The target is pullulanase.

Target sequence: MNRKLTTLALASVMAITAGCATTGGERDYSKSLYLRGQFAWWDALPEYKVKKVDNGLYRTEVELKADGQPYEFKFGDANWTSGTNCGYLSEEDKDVQLNKPVKANCSAVFENFRFTPPETGTYGFYFDVRGETPEIYIDEAN

Starting minibinder sequence: QESEEARKRRYAKEIEKMAIEAAEKGGISKKDARDILNIVKNPKGLDLSELEAIYNKLSVILRKLQ

Predicted starting complex, target first:
Amino acid sequence: MNRKLTTLALASVMAITAGCATTGGERDYSKSLYLRGQFAWWDALPEYKVKKVDNGLYRTEVELKADGQPYEFKFGDANWTSGTNCGYLSEEDKDVQLNKPVKANCSAVFENFRFTPPETGTYGFYFDVRGETPEIYIDEAN
Amino acid sequence: QESEEARKRRYAKEIEKMAIEAAEKGGISKKDARDILNIVKNPKGLDLSELEAIYNKLSVILRKLQ
Repeated sequence: MNRKLTTLALASVMAITAGCATTGGERDYSKSLYLRGQFAWWDALPEYKVKKVDNGLYRTEVELKADGQPYEFKFGDANWTSGTNCGYLSEEDKDVQLNKPVKANCSAVFENFRFTPPETGTYGFYFDVRGETPEIYIDEAN
Repeated sequence: QESEEARKRRYAKEIEKMAIEAAEKGGISKKDARDILNIVKNPKGLDLSELEAIYNKLSVILRKLQ
């Protein structure tokens, strides 16, 4: 039993490794990453944990009231671990507009993104690591 | 390009202003404001992440008082 199953398991691992140089290289952010911000007292709340919606693309939703003020936010794990403390990369990425990706720095300290919702409603927040630089993106959730 | 020490001083000054405003508007007690001011008065014992945590919590309080 063990020798044949071990050989099959090794072959499966070898095939995965040989067929994809990045297999297991990227983190599965759905395990540990949250949308964190003023709407949640900056807490890592279960309802704002990101969900995987494609390979390298994660999403969560939040209802925001349009009161004319920006909401500050980041993507981060529960402990703000470097590598998963993701704020804006540069000043032009700070103020996020609907449907316009901006760049993130996942070793940020401060560098909070800002979003002013144009209407009260539910918004989808995306964390995108498909490219070389992480990006974030906001759309309206119908 | 701002040095880390300059960043700490800038954020410490901002937190000071926020704590005073929050206390004036009744969002935190005067004791809590004084405790925050004492913590950030000498920021060399804090790292940027500790300043960030204080800033972020105060920013929620001030946002709710608008």

Every structure and every change in binding described here is predicted, not measured.

Would the R63K/K64Q mutant bind the target better or worse than the starting design?

Far worse, by prediction. Binder R63, on helix 3, lies against target Q38, Q69 and Y71, forms a salt bridge with D67 and hydrogen-bonds to the backbone of Q69 and P70. Lysine keeps the charge but loses D67 and Q69, suggesting that arginine's broad, hydrogen-bonding tip matters. Binder Q64 touches target W41 as K64 did, though its share of the loss is unknown. The starting design remains the current lead.

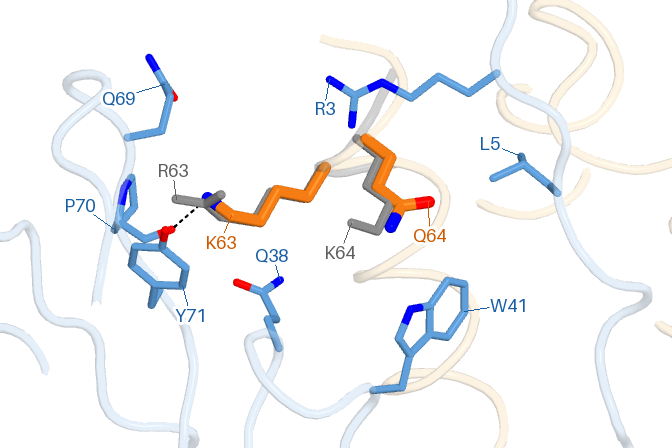
R63K/K64Q near target Q38, W41, Q69, P70 and Y71, with old side chains in gray, new ones in orange and target residues in blue. Each close-up shows one of several predicted models, with close polar atoms joined by dashes; a bond that most other predictions lack is treated as absent in the text.

Is L51F/K64M a mutant I'd regret ordering?

Probably, since predicted binding gets worse. On binder helix 3, position 51 still meets target F110 and position 64 still meets target W41. The contacts do not explain the decline.

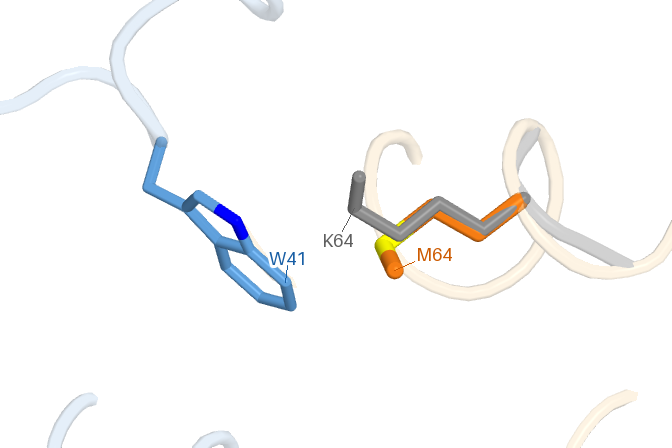
K64M beside target W41.

What happens to binding in the Y55F/I61M mutant?

It is expected to go down. Binder F55 stays against target F110 without the tyrosine hydroxyl, and the more flexible M61 stays against target W41. Further along helix 3, the backbone of binder R63 loses its hydrogen bond to target Q69. The fit may be subtly altered, but no contact clearly accounts for the result.

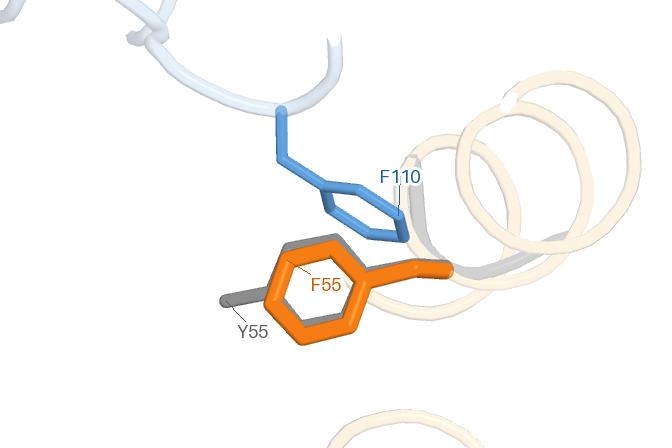
Y55F beside target F110.

How does predicted affinity change with I61A/K64E?

It holds about steady, and the current lead stays. The small binder A61 leaves target W41 and touches target L5, while binder E64 keeps the packing on W41 and adds a hydrogen bond to it. Elsewhere, binder E52 gains a hydrogen bond to target N85, and the binder R63 backbone loses its bond to target Q69. These gains and losses may cancel.

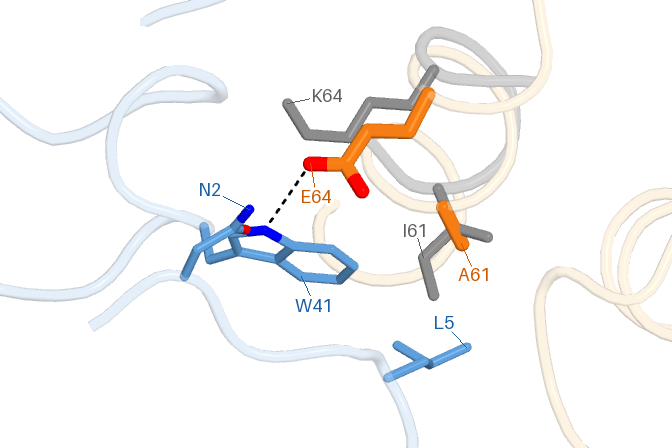
I61A/K64E with target N2, L5 and W41.

Does binding to the target drop in the Y55H/N56T mutant?

Yes, it is predicted to drop steeply. In the current lead, binder Y55 rests on target F110, while binder N56 lies against target W42 and hydrogen-bonds to N112. The mutant cannot be placed reliably on the target, so its contacts are unknown. The middle of helix 3 seems sensitive, but either edit could be responsible.

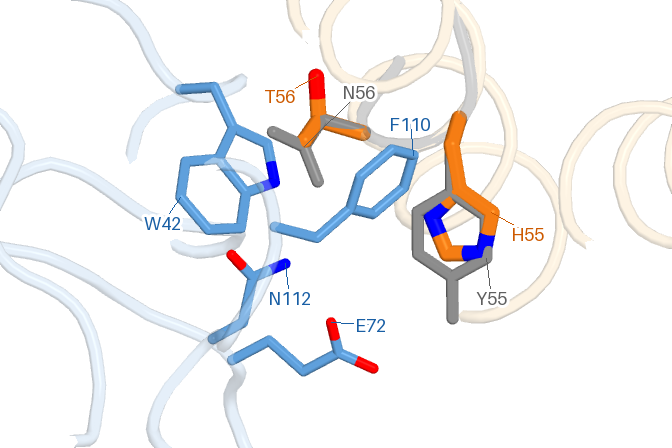
Y55H/N56T laid onto the earlier design's pose, near target W42, E72, F110 and N112.

Does R63S/Q66R hurt binding?

Yes, it hurts modelled binding badly. Serine is probably too short to replace binder R63 in its network around target D67 and Y71, and it makes no lasting contact. Nor does R66 at the binder's tip, where glutamine touched target Q69. The binder shifts, and although its E52 gains a hydrogen bond to target N85, its R7 loses a salt bridge with target E111 and its S59 loses a hydrogen bond to target Q38.

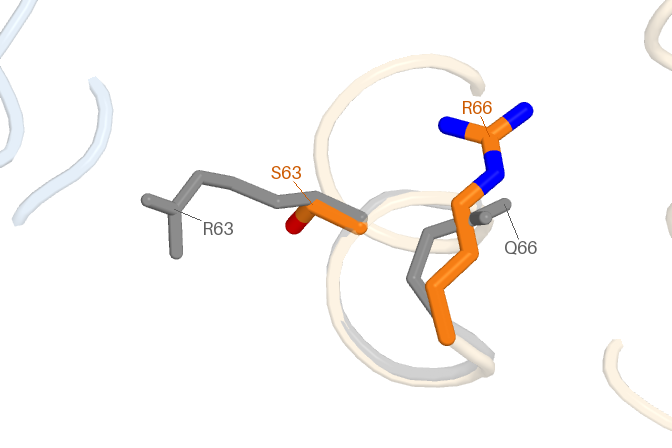
R63S/Q66R, with no target residue near enough to be drawn.

Would E52Y/Y55F bind better or worse than the current lead?

Neither: the prediction is about the same, and the edits are not kept. Binder E52 forms a salt bridge with target K74 and hydrogen-bonds to the F110 backbone. Tyrosine instead hydrogen-bonds to target K74 and N112 and extends the packing from V109 and F110 to K74, W80 and N112, which may offset the lost charge pairing. Binder F55 stays on target F110, where binder L48 gains contact and L51 loses it. Binder R7 also gives up its hydrogen bond to the target V109 backbone.

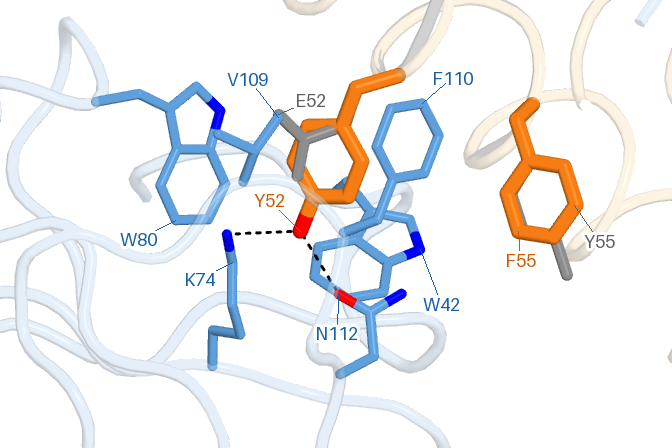
E52Y/Y55F among target W42, K74, W80, V109, F110 and N112.

Would I regret ordering R7M/R63M?

Probably, as computed binding gets much worse. Binder R7, on helix 1, pairs with target E111, and binder R63 pairs with target D67. Methionine is long but uncharged, so it can form neither salt bridge. That is a plausible cause, though the mutant yields no trustworthy bound structure in which to check it.

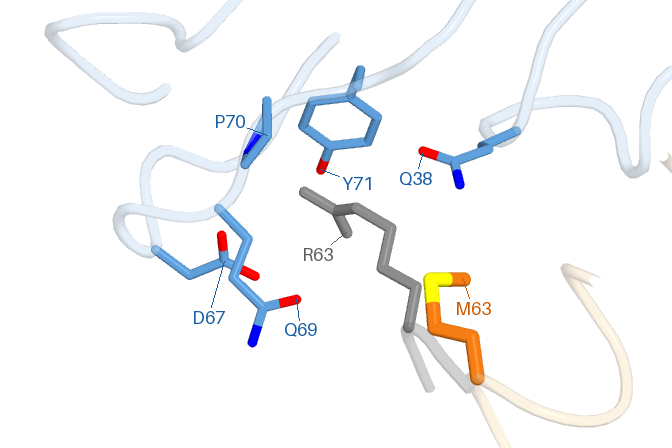
R63M with target Q38, D67, Q69, P70 and Y71.

What becomes of binding with L51F/Y55D?

It is predicted to go down sharply. Both binder positions still touch target F110, but the binder settles differently and its R63 backbone loses the hydrogen bond to target Q69. A short, charged aspartate is probably a poor partner for a phenyl ring. However, L51F also appears in an earlier weakened mutant and may contribute.

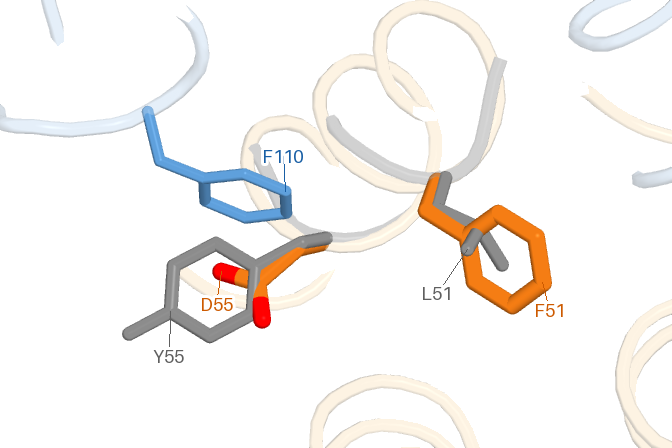
L51F/Y55D around target F110.

What does E5A/A53I do to predicted affinity?

Predicted affinity rises, and this mutant becomes the current lead. Binder A53, on helix 3, has no stable target contact, whereas the larger isoleucine just grazes target W80. The neighboring binder E52 gains a hydrogen bond to target N85. Reaching the tryptophan with a nonpolar side chain may help. Position 5 on helix 1 makes no steady contact in either form, but an indirect effect cannot be excluded.

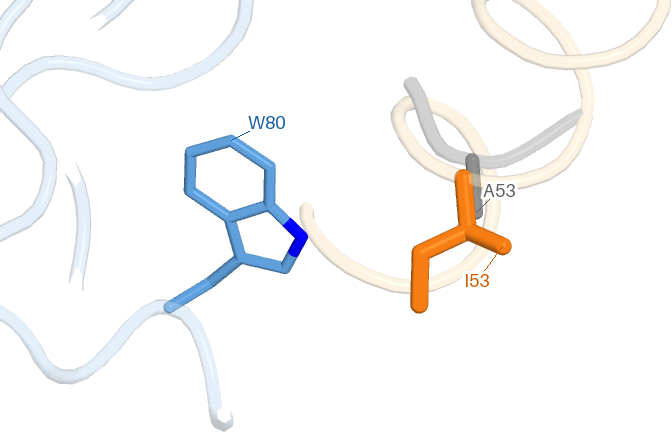
A53I beside target W80.

Does binding drop in the Y11P/E52D mutant?

Yes, modelled binding drops. Binder D52 keeps the salt bridge with target K74, but the shorter side chain loses the hydrogen bonds to target N85 and the F110 backbone. Binder P11 still touches F110, though proline may distort helix 1. That would fit binder R7 losing its bonds to target V109 and E111. Binder Y55 also comes away from target F110.

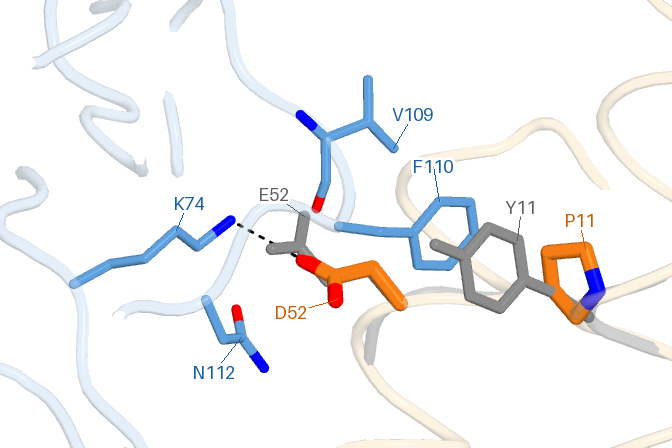
Y11P/E52D near target K74, V109, F110 and N112.

Does R7K/S49Q hurt binding?

No, it is predicted to help, and both edits join the current lead. Binder K7 preserves arginine's bonds to target E111 and the V109 backbone, and also leans on F110. On helix 3, binder S49 only brushes target V109, while the longer glutamine hydrogen-bonds to the backbone of target N79 and W80. Binder L48 gains packing against target V109 as well. Either edit, or both, could supply the benefit.

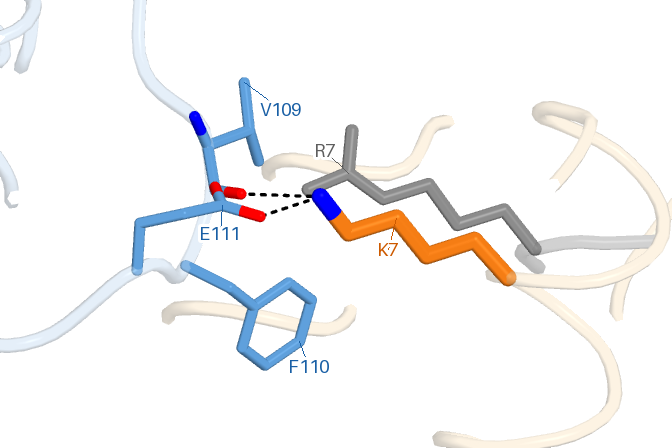
R7K with target V109, F110 and E111.

Would Y11E/I39A bind better or worse than the current lead?

Better, according to the prediction, so it takes over as the current lead. Binder position 11 touches target F110 as either tyrosine or glutamate, and position 39, on helix 2, has no stable target contact before or after. The binder shifts on the target, but the contacts do not reveal why the mutant does better.

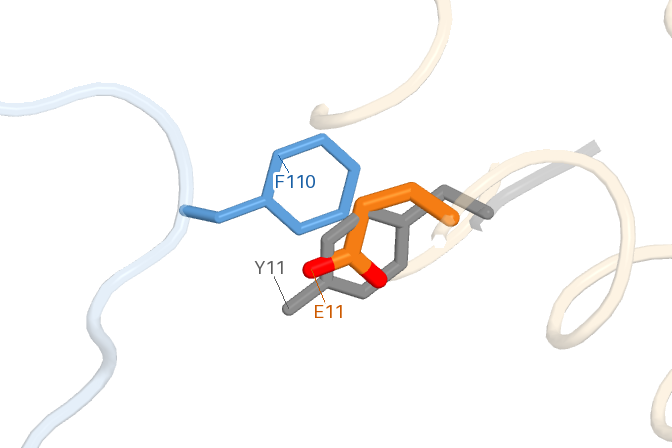
Y11E beside target F110.

Is K44D/Q49N an order I'd regret?

Not really, since predicted binding is essentially unchanged, though the edits are not carried forward. Binder N49 keeps the hydrogen bond to the target W80 backbone, loses the one to N79, and lies against V109 instead of W80. The shorter amide seems an adequate substitute here. Binder loop position 44 makes no lasting target contact with either charge.

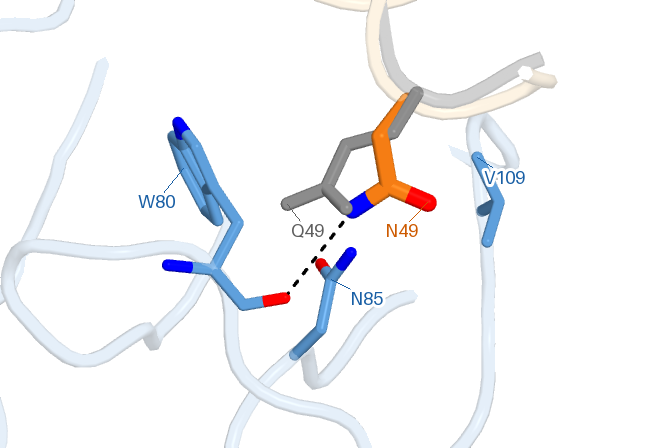
Q49N near target W80, N85 and V109.

What happens to binding with E11Y/E52D?

It is expected to fall a long way. The restored binder Y11 touches target F110, as glutamate does. Binder D52 again holds on to target K74 but loses the hydrogen bonds to N85 and the F110 backbone. The repeat suggests that aspartate is too short, although both mutants carrying it also change position 11, and this one undoes part of an earlier gain's pair of edits.

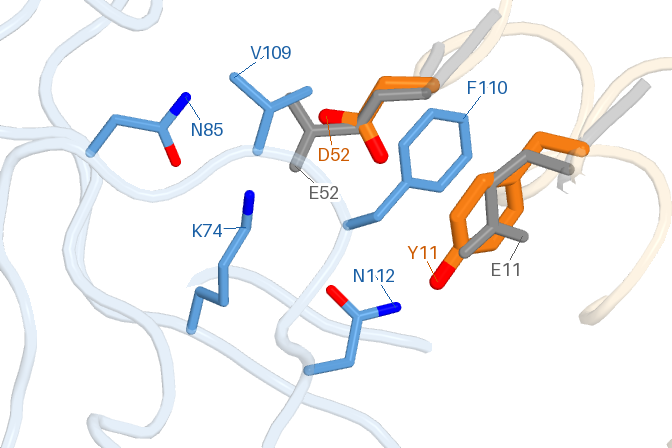
E11Y/E52D among target K74, N85, V109, F110 and N112.

How does predicted affinity respond to K7F/R63L?

It falls greatly. Binder F7 still touches target F110 but lacks lysine's bonds to E111 and the V109 backbone. Binder L63 retains only the contact with target Q38. The binder moves, its L48 leaving target F110 and its Q66 leaving target Q69. As with the methionines, nonpolar side chains appear unable to replace this pair of charges.

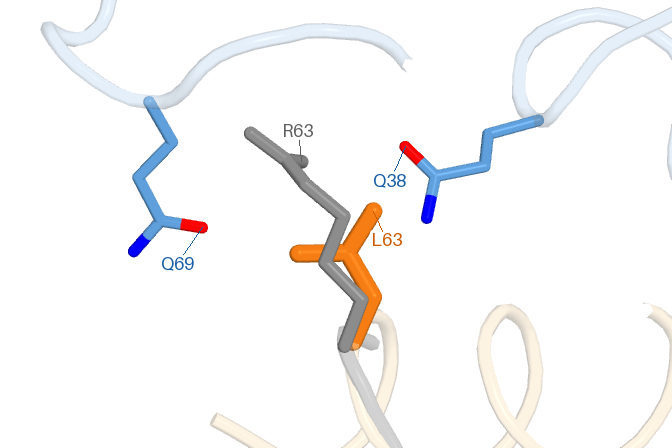
R63L near target Q38 and Q69.

Which design comes out best overall?

The one carrying E5A/R7K/Y11E/I39A/S49Q/A53I. It is predicted to bind far better than the starting design, and its interface is modelled with confidence.

Final sequence: QESEAAKKRREAKEIEKMAIEAAEKGGISKKDARDILNAVKNPKGLDLQELEIIYNKLSVILRKLQ

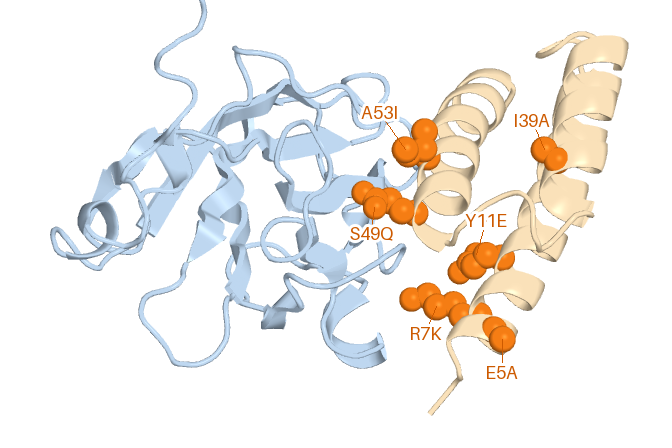
The final complex, with the target in pale blue, the binder in pale orange and side chains that differ from the start as orange spheres.

What does this target want from a binder?

The predictions favor a helix that covers the target's aromatic side chains, with polar anchors along it. Binder L48, L51 and Y55 gather on target F110, joined from helix 1 by K7 and E11. Binder V60, I61 and K64 cover target W41, and binder I53 meets target W80. Binder N56, K57 and S59 add polar links to target N112, D43 and Q38, respectively.

They also favor arginine at binder position 63, facing target D67, and a positive side chain at 7, facing target E111. Position 52 seems to need reach and hydrogen bonding, supplied by glutamate or, alongside Y55F, by tyrosine. An amide at 49 suits the target backbone at W80.

The changes to avoid, by prediction, are replacing binder R63, shortening E52 to aspartate, and putting a nonpolar residue at 7, proline at 11, phenylalanine at 51, histidine or aspartate at 55, or threonine at 56. Methionine at 61 or 64 also appears only in weaker mutants. Every edit is tested with a partner, so each of these single-position preferences remains an inference.